The CxxH/CxxC protein from Paenibacillus posed a problem of mixed chemistry. Its binding site interleaved many acidic side chains with a few basic ones and patches of nonpolar surface, spread over helices, strands and loops. A binder had to cover the greasy parts without stranding charged groups or backbone amides away from water and from any partner.

The target sequence was: MTHLQQEELQTERDATGMYVVCKEHVELAIDMFVDEYEDAPDVVDLKETKFSDWDPPVKCKECEKKAEFLVV

The starting binder, a nanobody, was: EVQLLESGGGEVQPGGSLRLSCAASGFTFDSYSMHWYRQAPGKQREWVSTITPSGNTFYASSVKGRFTISRDNAKNTLYLQMSSLRAEDTAVYYCAKASYDPYTGRPYDYWGQGTLVTVKP

Here is the predicted structure of the unmutated complex.
Amino acid sequence: MTHLQQEELQTERDATGMYVVCKEHVELAIDMFVDEYEDAPDVVDLKETKFSDWDPPVKCKECEKKAEFLVV
Amino acid sequence: EVQLLESGGGEVQPGGSLRLSCAASGFTFDSYSMHWYRQAPGKQREWVSTITPSGNTFYASSVKGRFTISRDNAKNTLYLQMSSLRAEDTAVYYCAKASYDPYTGRPYDYWGQGTLVTVKP
């Protein structure tokens, strides 16, 4: 698998309007989502949700705290 | 069929208070995050507040400390308690439910018809 193929896959996931954040940064993530997509995001508690084909990032996208929420 | 019906809007003086309600039906209310949005004339729709199934609450900076979101899962009702109202809070307020699916994106947003809040000078 080439380096370019891995970068393309990561870009697709980032382009899906998905923010993984700590509790303190949920409000920022919602603002960014609405600004970019002009749509209402959902807020999903990572602790309460099982993902079959996805391993959520461990850390908040915006800081070094533990990721707790997915804004999509 | 998902239905969301807002109520409780009206005219209020600056510094006043209002409580908005959103009656929800057609889905398992307690399993989804619920949201309040607002839209003032000539402006884009603005996120106001979110409450998760577990009871975590989040607020736009413009309303934090003045508005309180809550839910009553037994009554399938979402609330927004608004206090210290300002002219800038004048808008149509909507409750919303988003559907989440990480593989197909978000297939639907569900919105009520809105309730008008007017803060008079």
């Amino acid at each position: 698998m080439t380096h370019l193929q891995q970068e393309e896959l990561q870009t697709e996931r980032d382009a899906t309007g998905m923010y993984v954040v700590c509790k303190e940064h949920v409000e920022l993530a919602i603002d960014m989502f609405v600004d970019e997509y002009e749509d209402a995001p959902d807020v999903v508690d990572l602790k309460e949700t099982k993902f079959s084909d996805w391993d959520p990032p461990v850390k908040c996208k915006e800081c070094e705290k533990k990721a707790e929420f997915l804004v999509v | 069929e998902v239905q969301l019906l807002e109520s409780g809007g009206g005219e209020v003086q600056p510094g006043g208070s209002l409580r908005l309600s959103c009656a929800a039906s057609g889905f398992t209310f307690d399993s989804y995050s619920m949201h309040w949005y607002r839209q003032a004339p000539g402006k884009q729709r603005e996120w106001v507040s979110t409450i998760t199934p577990s009871g975590n609450t989040f607020y736009a900076s413009s309303v934090k400390g003045r508005f309180t979101i809550s839910r009553d899962n037994a009554k399938n009702t979402l609330y927004l308690q608004m206090s210290s109202l300002r002219a800038e809070d004048t808008a149509v307020y909507y409750c919303a439910k988003a559907s989440y699916d990480p593989y197909t994106g978000r297939p639907y947003d569900y919105w009520g018809q809105g309730t008008l809040v007017t803060v008079k000078p």

All structures and changes in binding described here were predicted by computer rather than observed in an experiment. Residues were numbered sequentially along each chain, not by an antibody scheme. A script made each variant by applying swaps to the incumbent, the best design so far, in the nanobody's binding loops, CDR1, CDR2 and CDR3.

## Variant 1: S33R, S54F, Y103P

With S33R, S54F and Y103P, the binder ranked far worse than the starting design and could not be placed reliably. Its Ser33, in CDR1, had hydrogen-bonded to the backbone of target Val43, whereas its Ser54 and Tyr103 had only grazed the surface. Losing that bond was a plausible cause, though the swaps could not be separated.

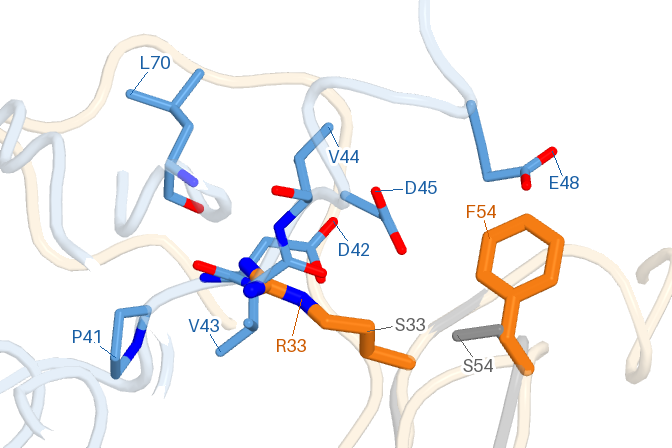
S33R and S54F on the earlier pose near target Val43 and Asp45, with old side chains gray, new ones orange and target residues blue. These views use one predicted model apiece and draw its polar contacts as dashes; the description keeps to bonds found in a majority of the models.

## Variant 2: Y103N

Y103N, in CDR3, left the ranking about level and was not kept. The tyrosine had brushed target Ser52 and Asp53; the asparagine found no lasting partner, and the pose shifted. The ring apparently contributed little.

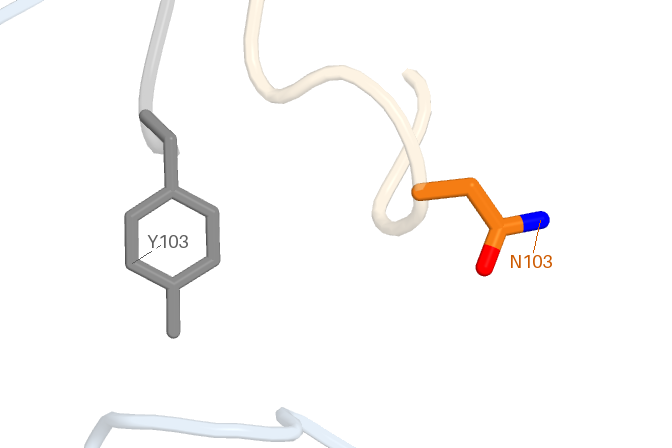
Y103N, with the old binder laid onto the new pose and no target residue near enough to draw.

## Variant 3: S33F, A98L, D109K

The combination of S33F, A98L and D109K underperformed badly in silico. In the incumbent, Ser33 bonded to target Val43, Ala98 rested against target Asp42, and Asp109 lay near the like-charged target Asp39. Lysine might have relieved that repulsion, but no dependable pose emerged, perhaps because two small contact residues had become bulky.

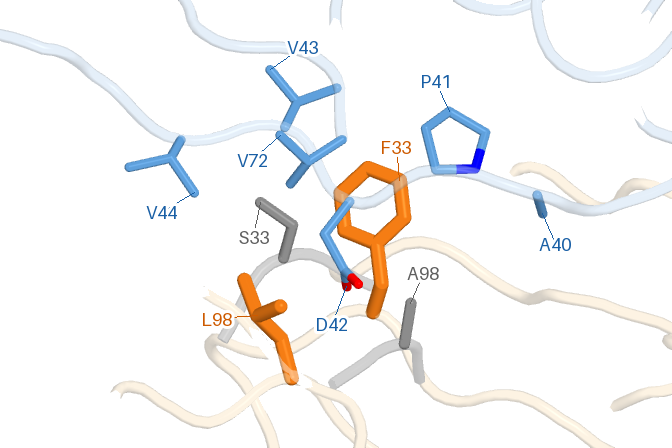
S33F and A98L beside target Ala40, Asp42 and Val43.

## Variant 4: S33I

S33I alone made the modelled interaction far weaker. Isoleucine had no hydroxyl to offer the backbone of target Val43, and its branched side chain probably crowded that strand. This single swap left no credible pose, so position 33 could have accounted for the earlier collapses too.

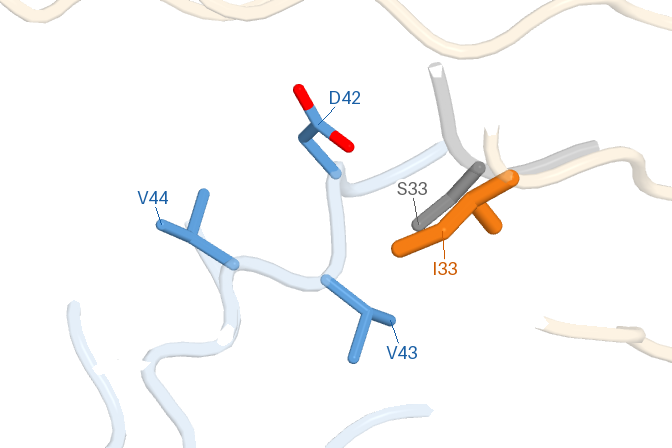
S33I beside target Asp42, Val43 and Val44.

## Variant 5: N56D, P107S

Together, N56D and P107S outperformed the starting design in silico, and this variant became the incumbent. In CDR2, a hydrogen bond from Asn56 to target Lys23 became a salt bridge from Asp56. Contact with target Phe69 persisted, although the new charge sat near target Asp45.

In CDR3, Pro107 had lacked a steady partner, whereas Ser107 lay against target Arg13 and formed a hydrogen bond between their backbones. Replacing proline freed an amide hydrogen and loosened the chain, either of which could have allowed this pairing. The pose shifted, bringing binder Pro102 onto target Thr49 and Phe51, and binder Arg106 onto target Glu12. Neither swap could claim the gain alone.

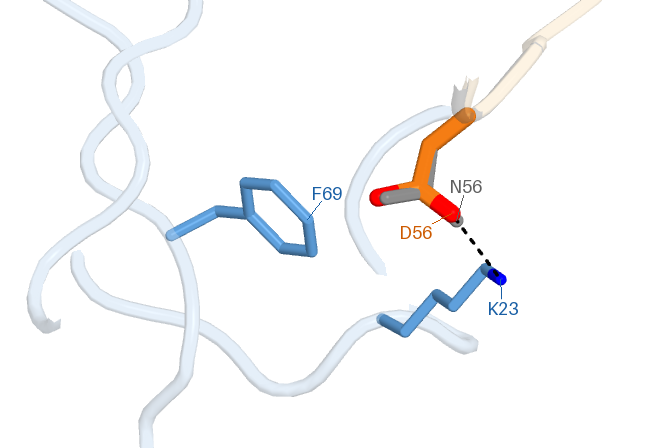
N56D near target Lys23 and Phe69, with the old binder laid onto the new pose.

## Variant 6: Y100S, D109R

Pairing Y100S with D109R gave a design that ranked worse than the new incumbent. Binder Tyr100 had covered target Asp42, Val44, Leu70 and Val72, but serine hardly reached the surface. Binder Asp109, by now salt-bridged to target Arg13, gave way to an arginine bonded to the backbone of target Val72. The pose moved, and binder Arg106 lost target Glu12. Removing the aromatic ring was a likely cost, though it was not tested separately here.

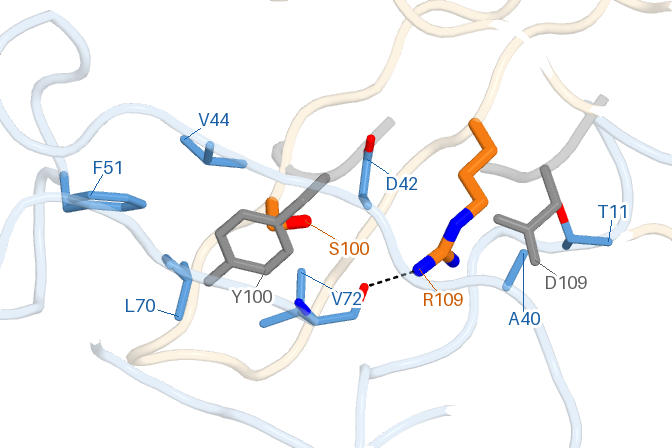
Y100S and D109R among target Ala40, Asp42, Leu70 and Val72.

## Variant 7: S33W, Y59H, S107D

The modelled interaction became far weaker with S33W, Y59H and S107D. The original residues had hydrogen-bonded to target Val43, Glu27 and Arg13, respectively; their replacements could not be positioned with confidence. Tryptophan fitted the pattern of larger residues faring poorly at binder position 33, although the other swaps may have contributed.

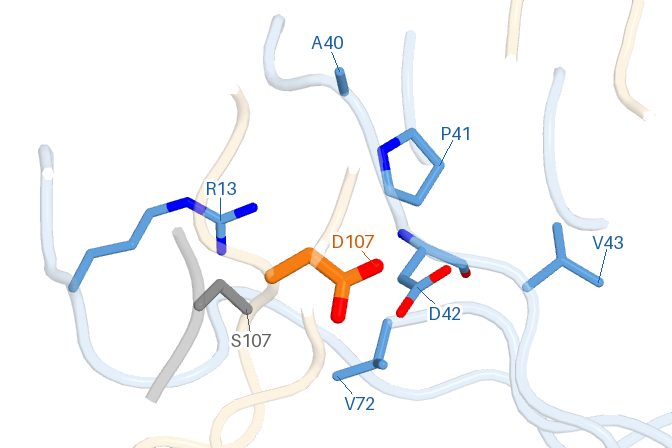
S107D on the earlier pose, near target Arg13, Asp42 and Val72.

## Variant 8: H35K, S99R, G105N

A variant carrying H35K, S99R and G105N underperformed in silico. Binder positions 35 and 99 made only glancing contact around target Asp42 before and after, and Asn105 kept glycine's backbone bond to target Ala15. The losses lay elsewhere: binder Trp47, Asp109 and Trp111 parted from target Glu27, Arg13 and Ala40, respectively. The harm therefore seemed indirect.

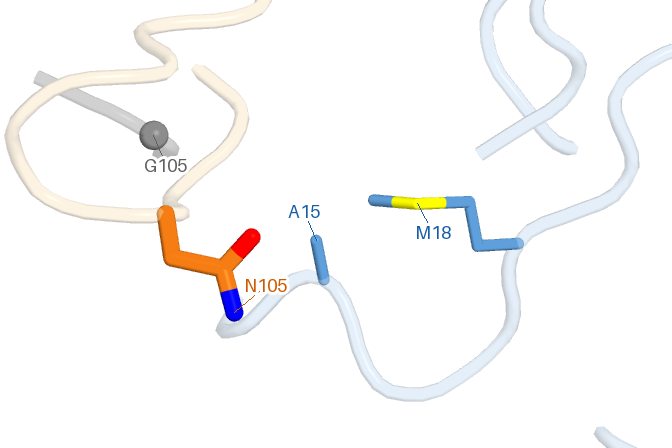
G105N beside target Ala15 and Met18.

## Variant 9: S107T

S107T ranked about the same as the incumbent, so serine stayed. Threonine preserved the backbone pairing with target Arg13 and added a hydrogen bond to the backbone of target Val72, while binder Pro102 lost target Thr49. Either small hydroxyl-bearing residue seemed to fit, and the extra bond brought no net advantage.

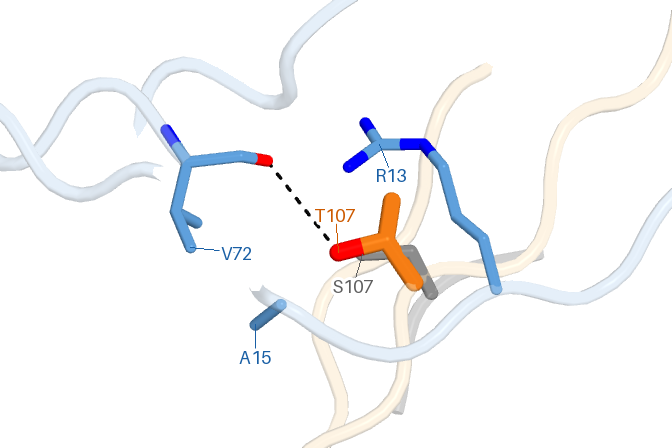
S107T among target Arg13, Ala15 and Val72.

## Variant 10: Y100F

Removing a hydroxyl through Y100F weakened the modelled interaction. Phenylalanine retained the backbone bond to target Asp42 and the packing against target Asp42, Val44, Leu70 and Val72, and even added target Ala15. The predictions preferred tyrosine, but these contacts did not explain why.

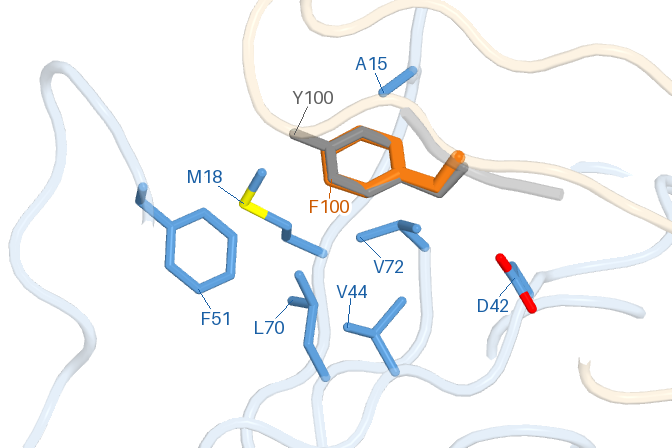
Y100F among target Ala15, Asp42, Val44, Leu70 and Val72.

## Variant 11: Y100S, S107Y

Y100S with S107Y ranked far worse. Binder Ser100 merely skimmed target Asp42, and binder Tyr107 exchanged the pairing with target Arg13 for a faint touch on target Gln10. The pose shifted, and binder Pro102 and Trp111 lost contacts too. Disturbing two CDR3 attachment points at once plausibly explained the size of the drop.

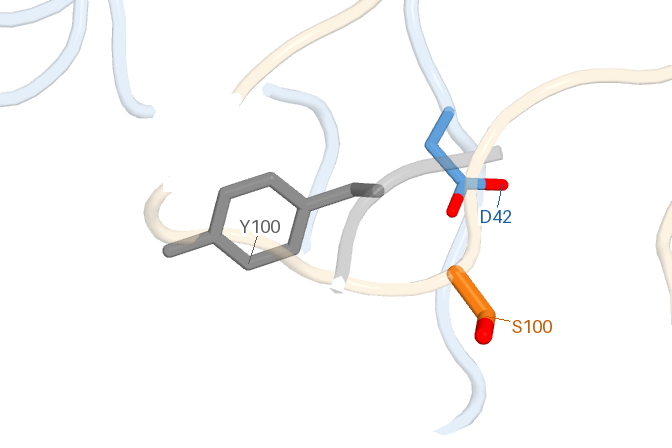
Y100S near target Asp42, with the old binder laid onto the new pose.

## Variant 12: T50W, Y103M, Y110R

With T50W, Y103M and Y110R, the binder underperformed by a wide margin in silico. Its Thr50 had sat against target Val43 and its Tyr110 against target Gln10, while its Tyr103 was peripheral. Tryptophan may have been too large for the threonine's space, but without a trustworthy pose that remained a guess.

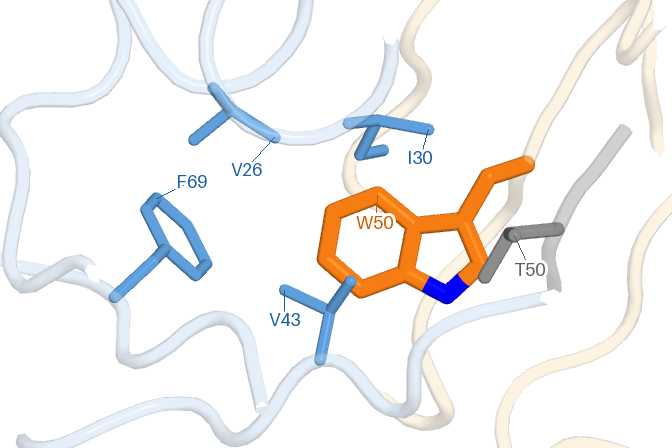
T50W among target Val26, Ile30, Val43 and Phe69.

## Variant 13: S54A, S107P, D109R

The modelled interaction grew stronger with S54A, S107P and D109R, and all three joined N56D in the new incumbent. Binder position 109 traded its salt bridge with target Arg13 for one with target Asp39, and the arginine also lay against target Ala40 and bonded to its backbone. Binder Ala54 gave up a marginal contact with target Asp45, and Pro107 forfeited the backbone pairing with target Arg13.

In the shifted pose, binder Pro102 gained a backbone bond to target Ser52, while binder Tyr100 lost target Val44 and binder Arg106 lost target Glu12. Arginine's reach and charge suited the acidic target loop, making it the likeliest contributor. It was never isolated, however, and alongside Y100S it had made a different contact in a design that ranked worse.

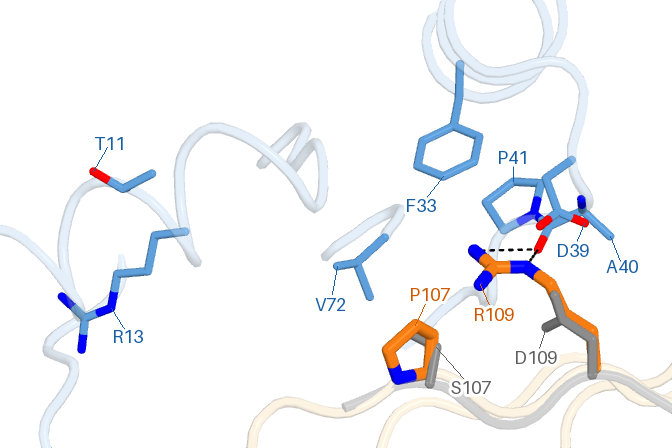
D109R and S107P near target Arg13, Asp39 and Ala40.

## Variant 14: D56Q, F58H, S99H

D56Q, F58H and S99H together ranked far worse than this incumbent, leaving the pose uncertain. Binder Asp56 had paired with target Lys23, and Phe58 had spread across target Lys23, Val26, Glu27 and Phe69; binder Ser99 had scarcely been involved. Removing the charge while making the ring smaller and more polar probably undermined this CDR2 patch.

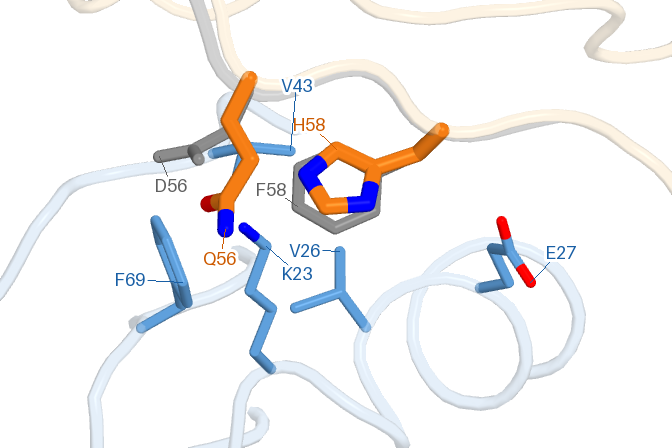
F58H and D56Q on the earlier pose, near target Lys23, Val26, Glu27 and Phe69.

## Variant 15: Y59H, A98R

Combining Y59H with A98R greatly weakened the modelled interaction, and no convincing complex formed. Binder Tyr59 had bonded to target Glu27 through its backbone, which histidine could also supply. Binder Ala98 had nestled against target Ala40, so crowding by the long arginine was the more natural suspect.

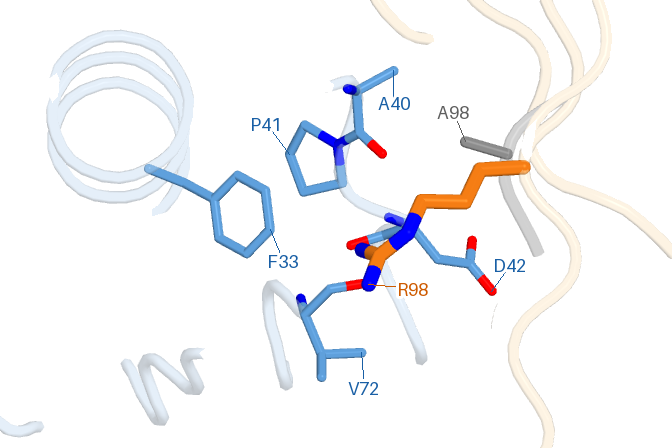
A98R on the earlier pose, near target Phe33, Ala40 and Asp42.

## Variant 16: A98K, R109A

The A98K and R109A pair heavily underperformed in silico, again without a reliable pose. Lysine added bulk where alanine had met target Ala40, while R109A removed the side chain that had bridged to target Asp39. Net charge was unchanged, suggesting that the placement of a positive group mattered even on this acidic surface.

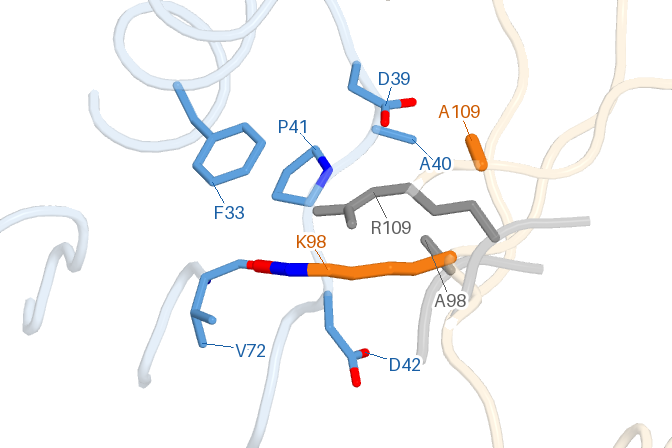
A98K and R109A near target Asp39, Ala40 and Asp42.

## Variant 17: P107S

Restoring serine with P107S made the design rank better, and it became the incumbent. Where proline had made no stable contact, serine again paired with the backbone of target Arg13. Binder Gly105 regained its backbone bond to target Ala15 and binder Arg106 met target Glu12, while binder Tyr100 exchanged target Met18 for Ala15. This time the swap stood alone and earned the credit, probably by letting CDR3 align along the target strand.

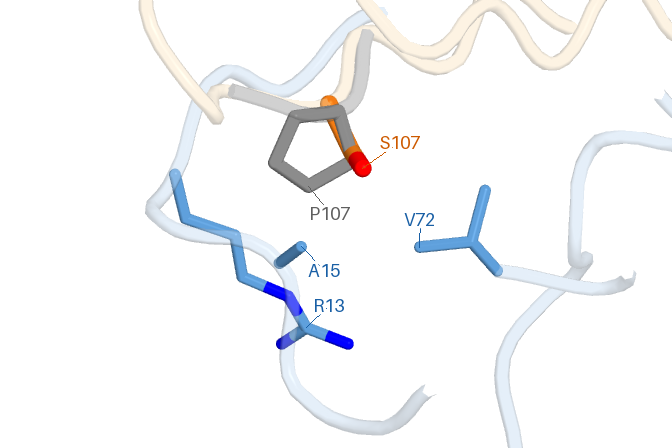
P107S near target Arg13, Ala15 and Val72, with the old binder laid onto the new pose.

## Variant 18: A98G, S99T, S107Y

A98G, S99T and S107Y left the modelled interaction much weaker. Binder Gly98 lost alanine's contact with target Ala40, and position 99 remained marginal. Binder Tyr107 abandoned target Arg13 for Ala40 and Asp42, while binder Gly105 lost its backbone bond and Tyr100 some packing. Both variants with Tyr107 thus lost the strand pairing, hinting that the ring was too bulky, though each carried other swaps.

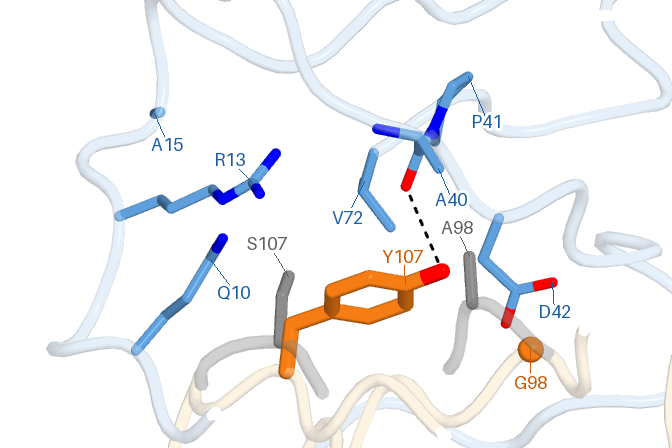
S107Y and A98G among target Arg13, Ala15, Ala40 and Asp42.

## Variant 19: Y59H

On its own, Y59H roughly matched the incumbent in silico and was not adopted. Histidine kept the backbone bond to target Glu27. Contacts with target Ala15 and the salt bridge from binder Arg106 to target Glu12 disappeared without an evident penalty. This tolerance suggested that the accompanying swaps had driven the losses in variants 7 and 15.

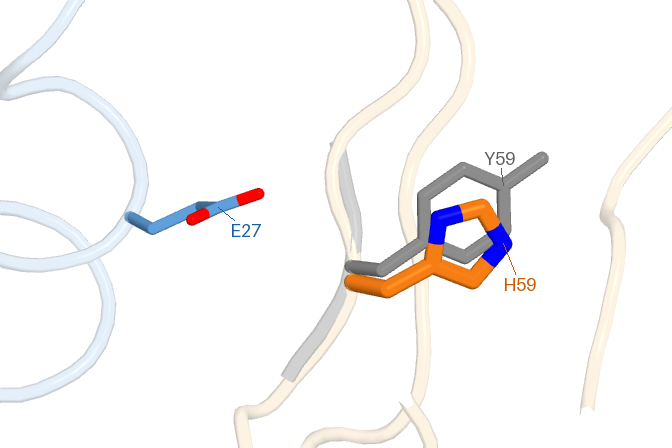
Y59H beside target Glu27.

## The resulting design

Variant 17 was the best overall, carrying S54A, N56D, P107S and D109R. It ranked far better than the start, and its interface was predicted with confidence.

Its sequence was: EVQLLESGGGEVQPGGSLRLSCAASGFTFDSYSMHWYRQAPGKQREWVSTITPAGDTFYASSVKGRFTISRDNAKNTLYLQMSSLRAEDTAVYYCAKASYDPYTGRSYRYWGQGTLVTVKP

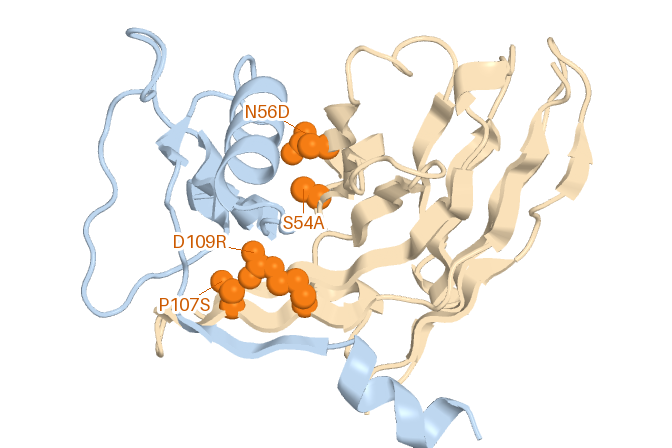
The whole final complex, with the target pale blue, the binder pale orange and side chains that differ from the start as orange spheres.

## What this target wanted from a binder

The predictions favored a CDR3 that paired backbone to backbone with the target, with binder Gly105, Ser107, Arg109 and the adjoining framework Trp111 meeting target Ala15, Arg13, Thr11 and Leu9. Serine at binder position 107 had the clearest support, and threonine did about as well. At binder position 100, over target Leu70 and Val72, tyrosine was preferred even to phenylalanine. Binder position 33 called for its small serine, bonded to the backbone of target Val43.

Less directly, combined swaps favored binder Asp56 opposite target Lys23, binder Arg109 opposite target Asp39, the nonpolar ring of binder Phe58, and compact residues at binder positions 50 and 98. Binder positions 59 and 103 each tolerated a replacement. The predictions argued against bulk at binder position 33 and against trimming Tyr100, against proline and probably tyrosine at 107, and, more tentatively, against enlarging Thr50 or Ala98 or adding positive charge without a partner in reach.